Substitutions in an antibody Fv against the LexA repressor

The target is the LexA repressor from Paenibacillus, possibly a single domain of it: METLTKRQGEVLVAIDGFIKSHQYPPTVKELSILMGFASTSTTHSLLIQLEKKGYIHREESKPRAMKVLCQT

The starting binder is an antibody Fv with a heavy and a light chain: VH: QVQLQQPGSELVRPGASVKLSCKASGYVFTEYDIHWVKQRPGQGLEWIGNIFPGSGNTNYNEKFKRKATLTVDTSSNTAYMELSSLTSEDSAVYFCTVDQMHYWGQGTSVTVSS VL: DVVMTQTPLSLPVSLGDQASISCRSSQSLENEFGISFLHWYLQKPGQSPKLLIYKVSNLDSGVPDRFSGSGSGTDFTLKISRVEAEDLGVYFCSQSQQGKATFGGGTKLEIK

Here is the predicted structure of the unmutated complex.
Amino acid sequence: METLTKRQGEVLVAIDGFIKSHQYPPTVKELSILMGFASTSTTHSLLIQLEKKGYIHREESKPRAMKVLCQT
Amino acid sequence: QVQLQQPGSELVRPGASVKLSCKASGYVFTEYDIHWVKQRPGQGLEWIGNIFPGSGNTNYNEKFKRKATLTVDTSSNTAYMELSSLTSEDSAVYFCTVDQMHYWGQGTSVTVSS
Amino acid sequence: DVVMTQTPLSLPVSLGDQASISCRSSQSLENEFGISFLHWYLQKPGQSPKLLIYKVSNLDSGVPDRFSGSGSGTDFTLKISRVEAEDLGVYFCSQSQQGKATFGGGTKLEIK
């Protein structure tokens, strides 16, 4: 399994923590706010990398359609 | 380890443009927003805007939308800010900063002289 | 825009004194997840700002524990329990909510 960058790992931890506390995954906008990112474009770019590396699965056209497949 | 290298000074004429550089190292350039901040002598800090190098997406302070243009070159890990139609009010130190303003360059002192 | 107001503008102290600097925002900095992106910096003459405290109360690496941050909503405080000579300079608060940033006007910590 391909290693994550520090930033990618931080995003994965935030997704996992959100799911544990809310019992559903965050939206892209919620994740952007949670991480303090300037735009959803930053969040989207990082999510693409996490999915490409096999750490998450999501359906782009559906809100809250995200799950963690592998934890670090 | 994170380093943002900026030129020390720029001397420019009123009405001209200047393009300031910020060369990054020690982190993955495309994953962090880069911010630019203005400081006039003896004054506080003003946020100009930011750019996300991974997409080129920008946000500007309304005060600077017609003054500053932010770009990046991902092949050289360098961010740029172009300041246009320079006046004496643009004489300041300009910083680049990353990681939610955790790491700062040393700043470029821009002097606009007639 | 979120306006950040710092007081006092100048804070004369003797070495060893406790110092307290206030930062007030024009609107609540608490986002929907209870997080305030409120930060404190020290800038010495001829230098760039250096981060001291992020997200209200978290000390940056290498910052002495005589520094502390507190507050919520619109009202935030930086405290220095015993001022040392290396602490002198100008302190700024900033907020970075919603993709924009603004800074307080600064507080100069100086010797009486």
């Amino acid at each position: 399994m391909e290693t994550l960058t520090k930033r990618q790992g931080e995003v994965l931890v935030a997704i996992d923590g959100f799911i544990k506390s809310h019992q559903y995954p965050p939206t892209v906008k919620e994740l952007s706010i949670l991480m303090g990112f300037a735009s959803t474009s930053t969040t989207h770019s990082l999510l693409i990398q996490l999915e490409k590396k096999g750490y998450i699965h999501r359906e782009e056209s559906k809100p809250r359609a995200m799950k963690v497949l592998c934890q670090t | 380890q994170v380093q943002l290298q900026q030129p020390g000074s720029e001397l420019v004429r009123p009405g001209a443009s200047v393009k300031l550089s910020c060369k990054a190292s020690g982190y993955v350039f495309t994953e962090y927003d880069i911010h630019w901040v203005k400081q006039r002598p003896g004054q506080g800090l003003e946020w100009i805007g930011n750019i996300f190098p991974g997409s080129g997406n920008t946000n500007y302070n309304e005060k600077f939308k017609r003054k500053a243009t932010l770009t990046v070159d991902t092949s050289s890990n360098t961010a740029y800010m172009e300041l246009s139609s320079l006046t004496s009010e643009d004489s300041a130190v300009y910083f680049c900063t990353v990681d939610q303003m955790h790491y700062w360059g040393q700043g470029t002192s821009v002097t606009v002289s007639s | 825009d979120v306006v950040m107001t710092q007081t006092p503008l100048s804070l004369p102290v003797s070495l060893g004194d406790q110092a307290s600097i206030s930062c007030r925002s024009s609107q609540s900095l608490e986002n929907e997840f209870g997080i305030s992106f409120l930060h404190w910096y020290l800038q010495k003459p001829g230098q760039s700002p250096k981060l001291l405290i992020y997200k209200v109360s978290n000390l940056d690496s290498g910052v002495p524990d005589r520094f502390s941050g507190s507050g919520s909503g619109t009202d935030f405080t930086l405290k220095i329990s015993r001022v040392e000579a290396e602490d002198l300079g100008v302190y700024f608060c900033s907020q970075s909510q919603q993709g924009k940033a603004t800074f307080g006007g600064g507080t100069k910590l100086e010797i009486k």

The site spans several target helices and adjoining loops. The heavy chain meets target Thr5, Arg7 and Gln8, along with a hydroxyl-rich patch of Ser39, Ser41, Thr42 and Ser45. The light chain covers a largely hydrophobic patch of target Phe18, Ile33, Leu34 and Met35, which leads into the loop from Gly36 to Ser39.

Every structure and effect described here is computed rather than measured. Numbering is sequential along each chain. Each trial is compared with the template, the best design so far, which changes only when a variant improves on it.

Would a variant with light Phe33Leu and light Gly99Phe be preferred over the starting template? Prediction: No, the template binds better. Leucine keeps contact with target Glu30, Ile33 and Leu34 but misses Phe18, while the new light Phe99 rests against target Ala38. Losing the aromatic contact may be the cost, though either substitution could be responsible.

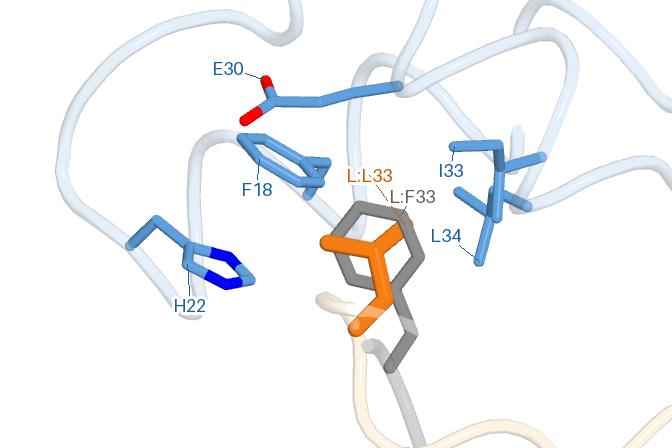
Light Phe33Leu beside target Phe18, His22, Glu30, Ile33 and Leu34, with the old side chain gray, the new one orange and target residues blue. The close-ups each come from a single predicted structure, whose polar contacts are dashed; only those that persist from model to model count as bonds in the text.

What is the binding outcome of light Gly99Thr? Prediction: A large reduction. The glycine just grazes target Ala38, and the threonine variant cannot be placed reliably on the target. A branched side chain may crowd this spot or distort the binder's loop.

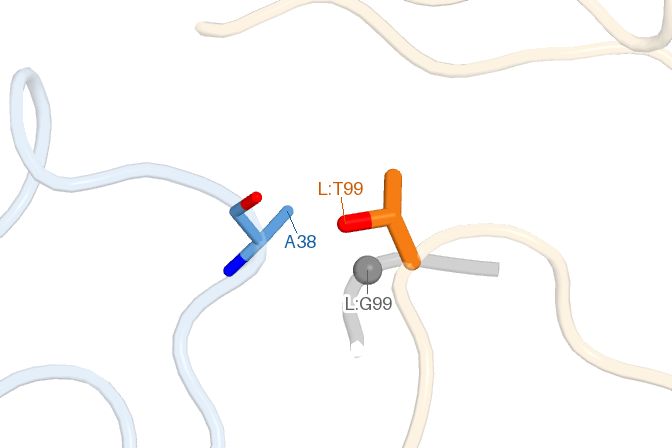
Light Gly99Thr, overlaid on the template's pose, near target Ala38.

Does the light Phe37Gln variant bind more tightly than the template? Prediction: No, binding is weaker. The ring lies against target Met35 and Gly36, whereas glutamine only brushes Gly36. A flexible, polar amide seems a poor replacement for a broad hydrophobic face.

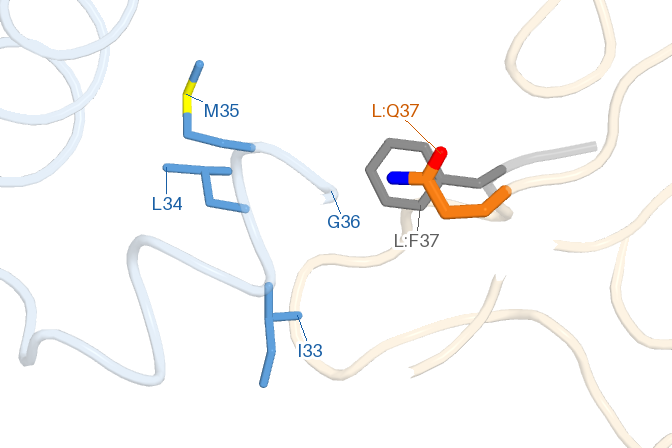
Light Phe37Gln beside target Ile33, Leu34, Met35 and Gly36.

In short, what is the expected effect of heavy Asp33Glu with heavy Gln100Glu? Prediction: They should enhance binding. Heavy Asp33 hardly reaches target Ala38 and Thr42. One carbon longer, glutamate contacts target Phe37, Ala38 and Thr42, and hydrogen-bonds to Thr42 and the backbone of Ala38 and Ser39.

Heavy Glu100 trades a hydrogen bond to the target Met35 backbone for a salt bridge with target Arg7 and contact with target Phe37. Added reach and complementary charge plausibly both help, although light Phe37 slips off target Met35. Both substitutions enter the template.

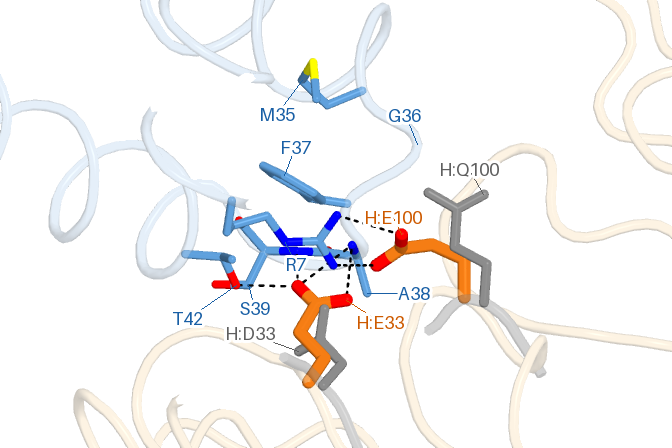
Heavy Asp33Glu and Gln100Glu with target Arg7, Met35, Phe37, Ala38, Ser39 and Thr42.

Do heavy Glu33Leu, Asn59Val and Asp99Tyr, with light Glu32His, weaken or strengthen binding? Prediction: They weaken it greatly. No dependable pose emerges, but leucine cannot make the side-chain hydrogen bonds of heavy Glu33, and tyrosine cannot replace the salt bridge from heavy Asp99 to target Arg7. These losses probably outweigh any relief of the repulsion between light Glu32 and target Glu30.

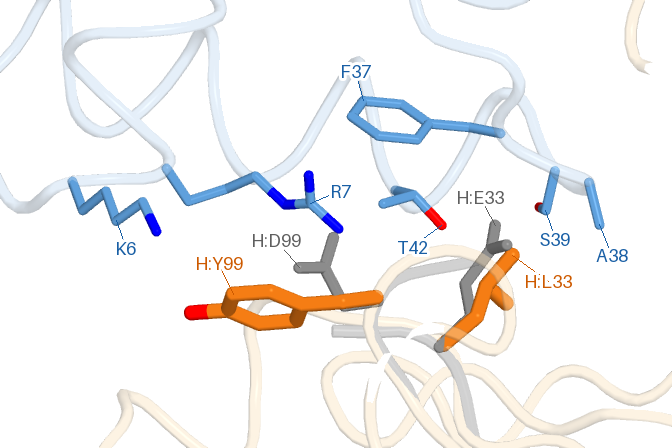
Heavy Glu33Leu and Asp99Tyr, overlaid on the template's pose, near target Arg7, Phe37, Ala38, Ser39 and Thr42.

How would heavy Glu31Pro change engagement with the target? Prediction: It weakens engagement sharply. The glutamate hydrogen-bonds to target Thr5 and Gln8 and leans against Arg7 and Leu46. Proline cannot supply those bonds and restricts the backbone; either could explain why the variant finds no convincing position.

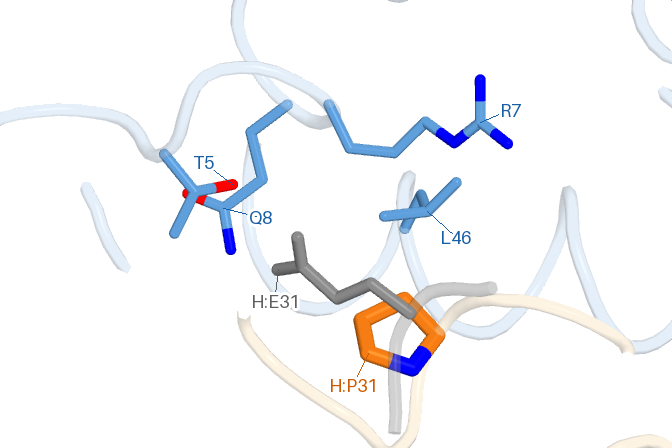
Heavy Glu31Pro, overlaid on the template's pose, near target Thr5, Arg7, Gln8 and Leu46.

Would heavy Glu31Thr be preferred over the template? Prediction: No, the template binds far better. Again the complex is too uncertain to read. Threonine can form hydrogen bonds but is short, branched and neutral, so this trial and the proline trial together suggest that the carboxylate matters near target Thr5, Arg7 and Gln8.

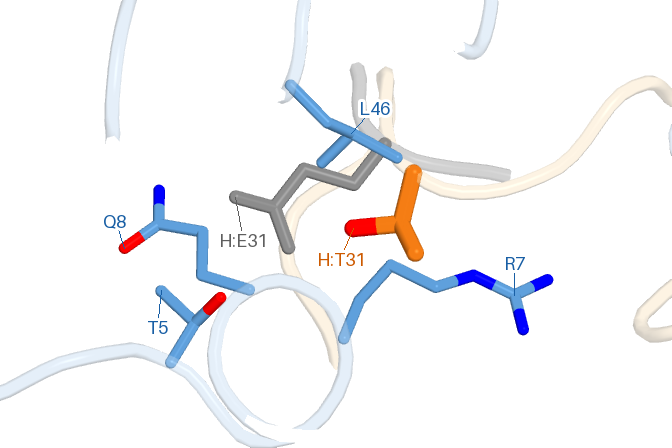
Heavy Glu31Thr, overlaid on the template's pose, near target Thr5, Arg7, Gln8 and Leu46.

What is the binding outcome of heavy Asn57Thr? Prediction: An improvement. Asparagine hydrogen-bonds to target Ser39, while threonine bonds to target Ser41 and also nestles against it. The compact hydroxyl side chain appears to fit this serine-rich surface better, and heavy Thr57 joins the template.

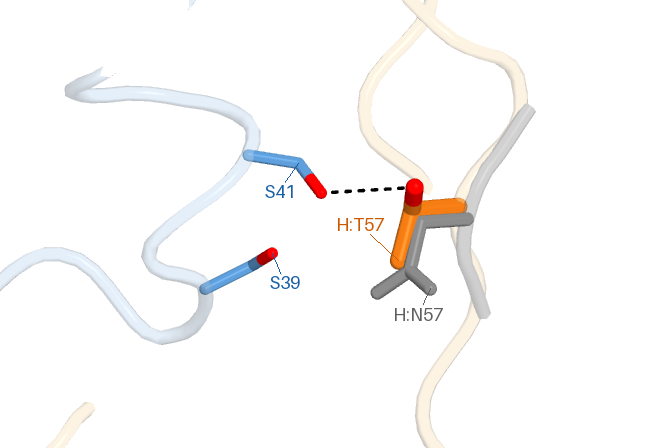
Heavy Asn57Thr beside target Ser39 and Ser41.

Does a variant with heavy Tyr32Met, Phe52Trp, Ser55Leu and Thr57Ile bind more tightly than the template? Prediction: No, binding is much weaker. In the template, heavy Tyr32 lies against target Arg7, heavy Phe52 covers target Ser41, Thr42 and Ser45, and heavy Thr57 bonds to target Ser41. The variant has no trustworthy pose, but removing hydroxyls and adding hydrophobic bulk probably suits this polar surface badly.

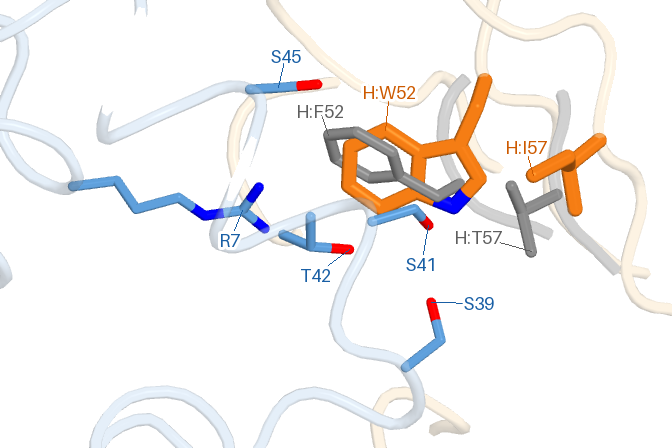
Heavy Phe52Trp and Thr57Ile with target Arg7, Ser39, Ser41, Thr42 and Ser45.

What effect should we expect from heavy Tyr32Val, Asn50Asp and Glu100Gln, with light Ile35Leu? Prediction: They should diminish binding greatly. Valine keeps little of the tyrosine's contact with target Arg7, and glutamine gives up the salt bridge to it, turning to target Gly36 and the Met35 backbone. The other two positions stay marginal, so the loosened hold on target Arg7 is the likeliest cause.

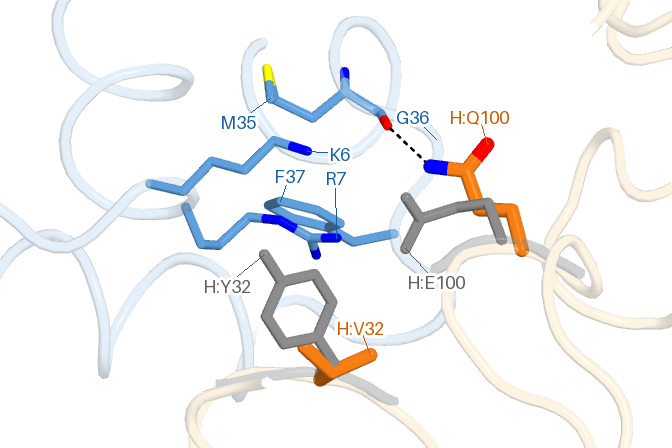
Heavy Glu100Gln and Tyr32Val with target Arg7, Met35, Gly36 and Phe37.

Do heavy Glu33Asn and Asn59Asp, with light Phe37Tyr and Gly99Asp, weaken or strengthen binding? Prediction: They weaken it severely. The new contacts cannot be read with confidence. Asparagine may be too short for the hydrogen bonds of heavy Glu33, and light Asp99 adds bulk and charge where glycine skims target Gly36, Phe37 and Ala38. No single substitution can be blamed.

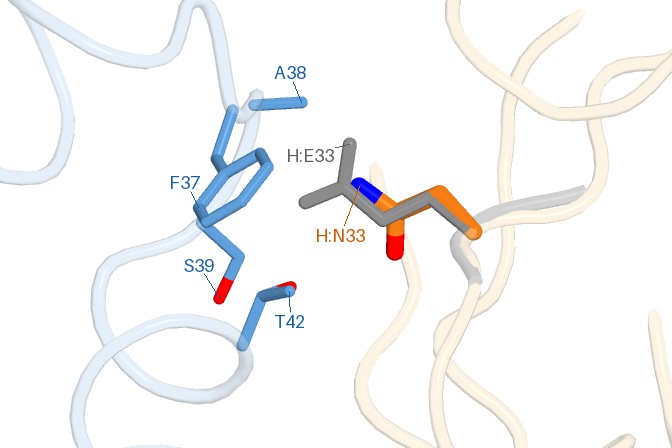
Heavy Glu33Asn, overlaid on the template's pose, near target Phe37, Ala38, Ser39 and Thr42.

How would heavy Phe52Ser change engagement? Prediction: It leaves engagement about the same. The ring's contact with target Ser41, Thr42 and Ser45 gives way to hydrogen bonds with Ser41 and Thr42. Nearby, heavy Ser55 gains a bond to target Ser41 as heavy Thr57 loses one. The exchanges seem to cancel, and the template keeps its phenylalanine.

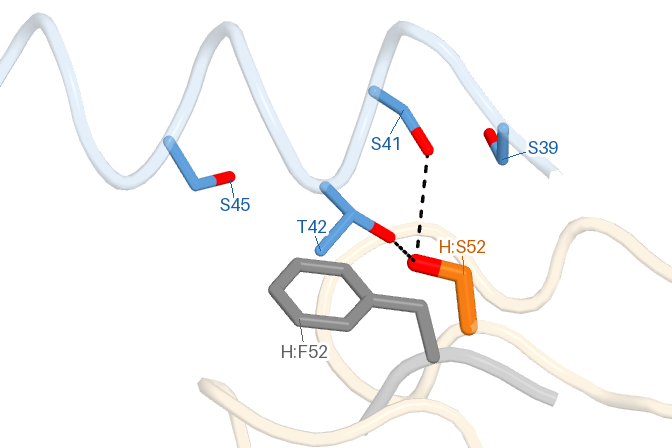
Heavy Phe52Ser beside target Ser39, Ser41, Thr42 and Ser45.

Would heavy Glu31Asp and Glu33Asp, with light Ser96Thr and Gln98Glu, be preferred over the template? Prediction: No, the template binds far better. Heavy Asp31 keeps the hydrogen bond to target Thr5 but loses the one to Gln8. Heavy Asp33 still bonds to target Ala38 and Thr42 but misses target Phe37 and the Ser39 backbone. Neither new light residue makes steady contact, so the shortened heavy-chain acids are the more likely cause.

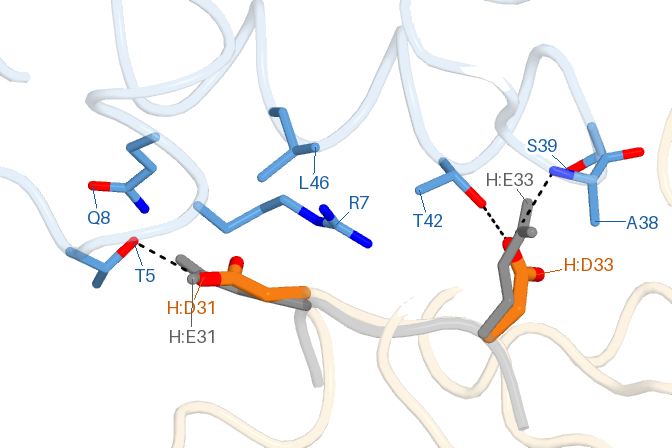
Heavy Glu31Asp and Glu33Asp with target Thr5, Arg7, Gln8, Ala38, Ser39 and Thr42.

What is the binding outcome of heavy Val28Thr? Prediction: A reduction. Valine sits against target Thr5, which the new threonine scarcely meets. The two side chains have similar shapes, so exchanging a methyl for a hydroxyl probably costs a useful nonpolar contact.

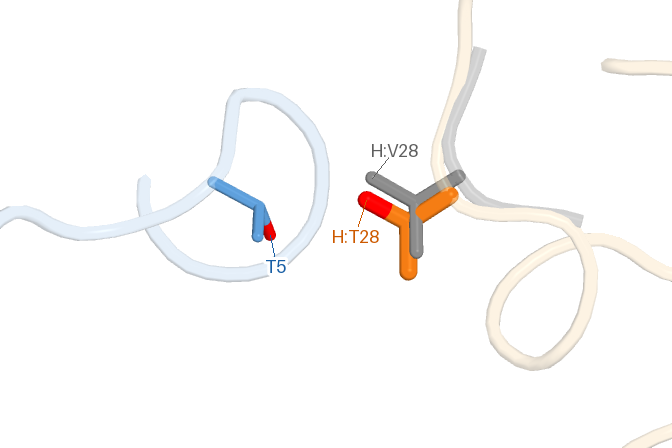
Heavy Val28Thr beside target Thr5.

Does a variant with heavy Thr57Asn, Glu100Gln and Met101Phe, plus light Gln98Glu, bind more tightly than the template? Prediction: No, binding is much weaker. Heavy Asn57 moves its hydrogen bond from target Ser41 back to Ser39. Heavy Gln100 bonds to target Arg7 and the Met35 backbone but cannot form a salt bridge. The other two positions make little or no contact, which points to the two reversions.

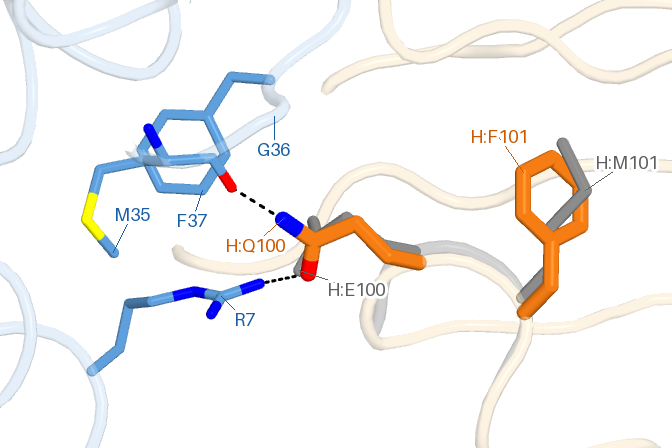
Heavy Glu100Gln and Met101Phe with target Arg7, Met35, Gly36 and Phe37.

Briefly, what is the expected effect of heavy Glu33Asp and Glu100His, with light Glu32Ile and Gln98Met? Prediction: They should diminish binding greatly. Heavy Asp33 falls nearly out of reach of target Ala38 and Thr42, and heavy His100 leaves target Arg7 for Gly36 and the Met35 backbone. Light Met98 makes no lasting contact. Light Ile32 removes a like charge near target Glu30 and meets target Ile33, apparently too little to compensate.

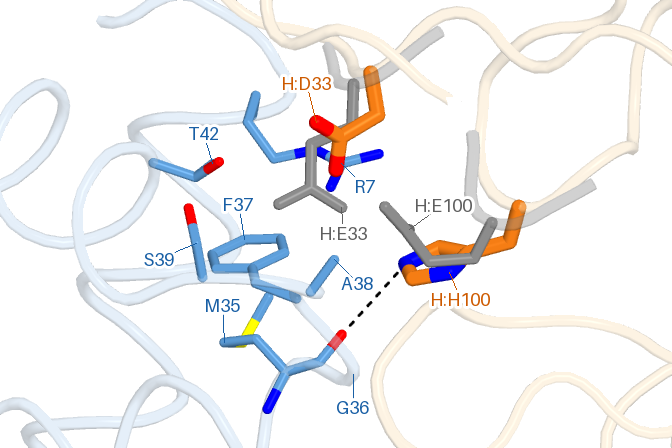
Heavy Glu33Asp and Glu100His with target Arg7, Met35, Gly36, Phe37, Ala38 and Thr42.

Do heavy Glu31Asp, Phe52Ser and Met101Tyr, with light Gln98Glu, weaken or strengthen binding? Prediction: They strengthen it. Here heavy Asp31 keeps the hydrogen bonds to both target Thr5 and Gln8, though it loses contact with Leu46. Heavy Ser52 replaces the ring's packing with bonds to target Ser41 and Thr42, and heavy Ser55 gains a bond to Ser41 while heavy Thr57 retains its own.

That fuller network may explain the gain, but heavy Phe52Ser alone makes no difference, so it cannot take sole credit. Heavy Tyr101 makes no stable contact and light Glu98 only brushes target Phe37 and Ala38, leaving any contribution from them unexplained. All four substitutions enter the template.

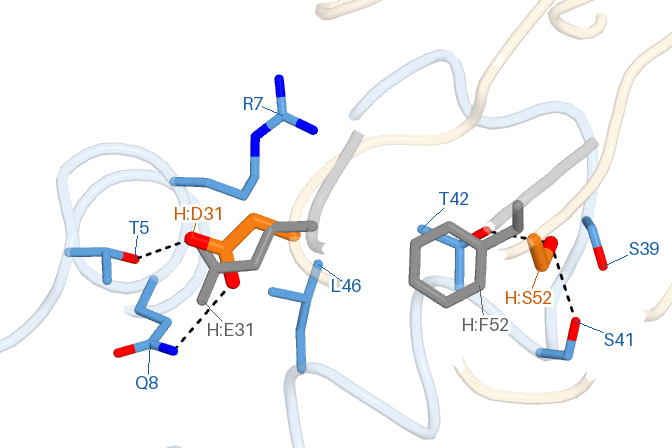
Heavy Glu31Asp and Phe52Ser with target Thr5, Arg7, Gln8, Ser41, Thr42 and Leu46.

This template is the best design overall, predicted to bind far better than the start and with a confidently modelled interface. It carries heavy Glu31Asp, Asp33Glu, Phe52Ser, Asn57Thr, Gln100Glu and Met101Tyr, and light Gln98Glu.

Its sequence is: VH: QVQLQQPGSELVRPGASVKLSCKASGYVFTDYEIHWVKQRPGQGLEWIGNISPGSGTTNYNEKFKRKATLTVDTSSNTAYMELSSLTSEDSAVYFCTVDEYHYWGQGTSVTVSS VL: DVVMTQTPLSLPVSLGDQASISCRSSQSLENEFGISFLHWYLQKPGQSPKLLIYKVSNLDSGVPDRFSGSGSGTDFTLKISRVEAEDLGVYFCSQSQEGKATFGGGTKLEIK

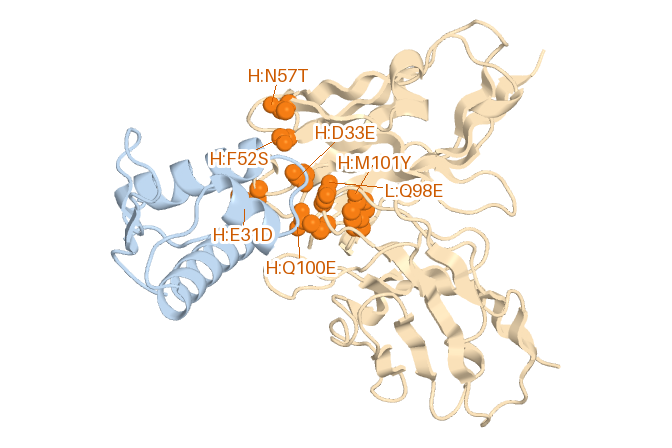
The whole final complex, with the target pale blue, the binder pale orange and the side chains that differ from the start as orange spheres.

What, then, does this target want from a binder? The predictions favor acids at heavy 99 and 100 paired with target Arg7, with heavy Tyr32 alongside. They favor glutamate at heavy 33, long enough to bond to the backbone of both target Ala38 and Ser39. Heavy 31 is best served by an acid that bonds to target Thr5 and Gln8, which aspartate manages in one combination but not another. Facing target Ser41 and Thr42, small hydroxyl side chains suit heavy 52, 55 and 57, although serine at 52 on its own is no better than phenylalanine.

The predictions also favor keeping nonpolar contacts: heavy Val28 against target Thr5, and light Phe33 and Phe37 over the hydrophobic patch. They argue against proline or threonine at heavy 31, threonine at heavy 28 and glutamine at light 37. Every variant that replaces light Gly99 fares worse, and so do the combinations that shorten heavy Glu33, remove an acid from beside target Arg7 or crowd the target's serines with hydrophobic bulk.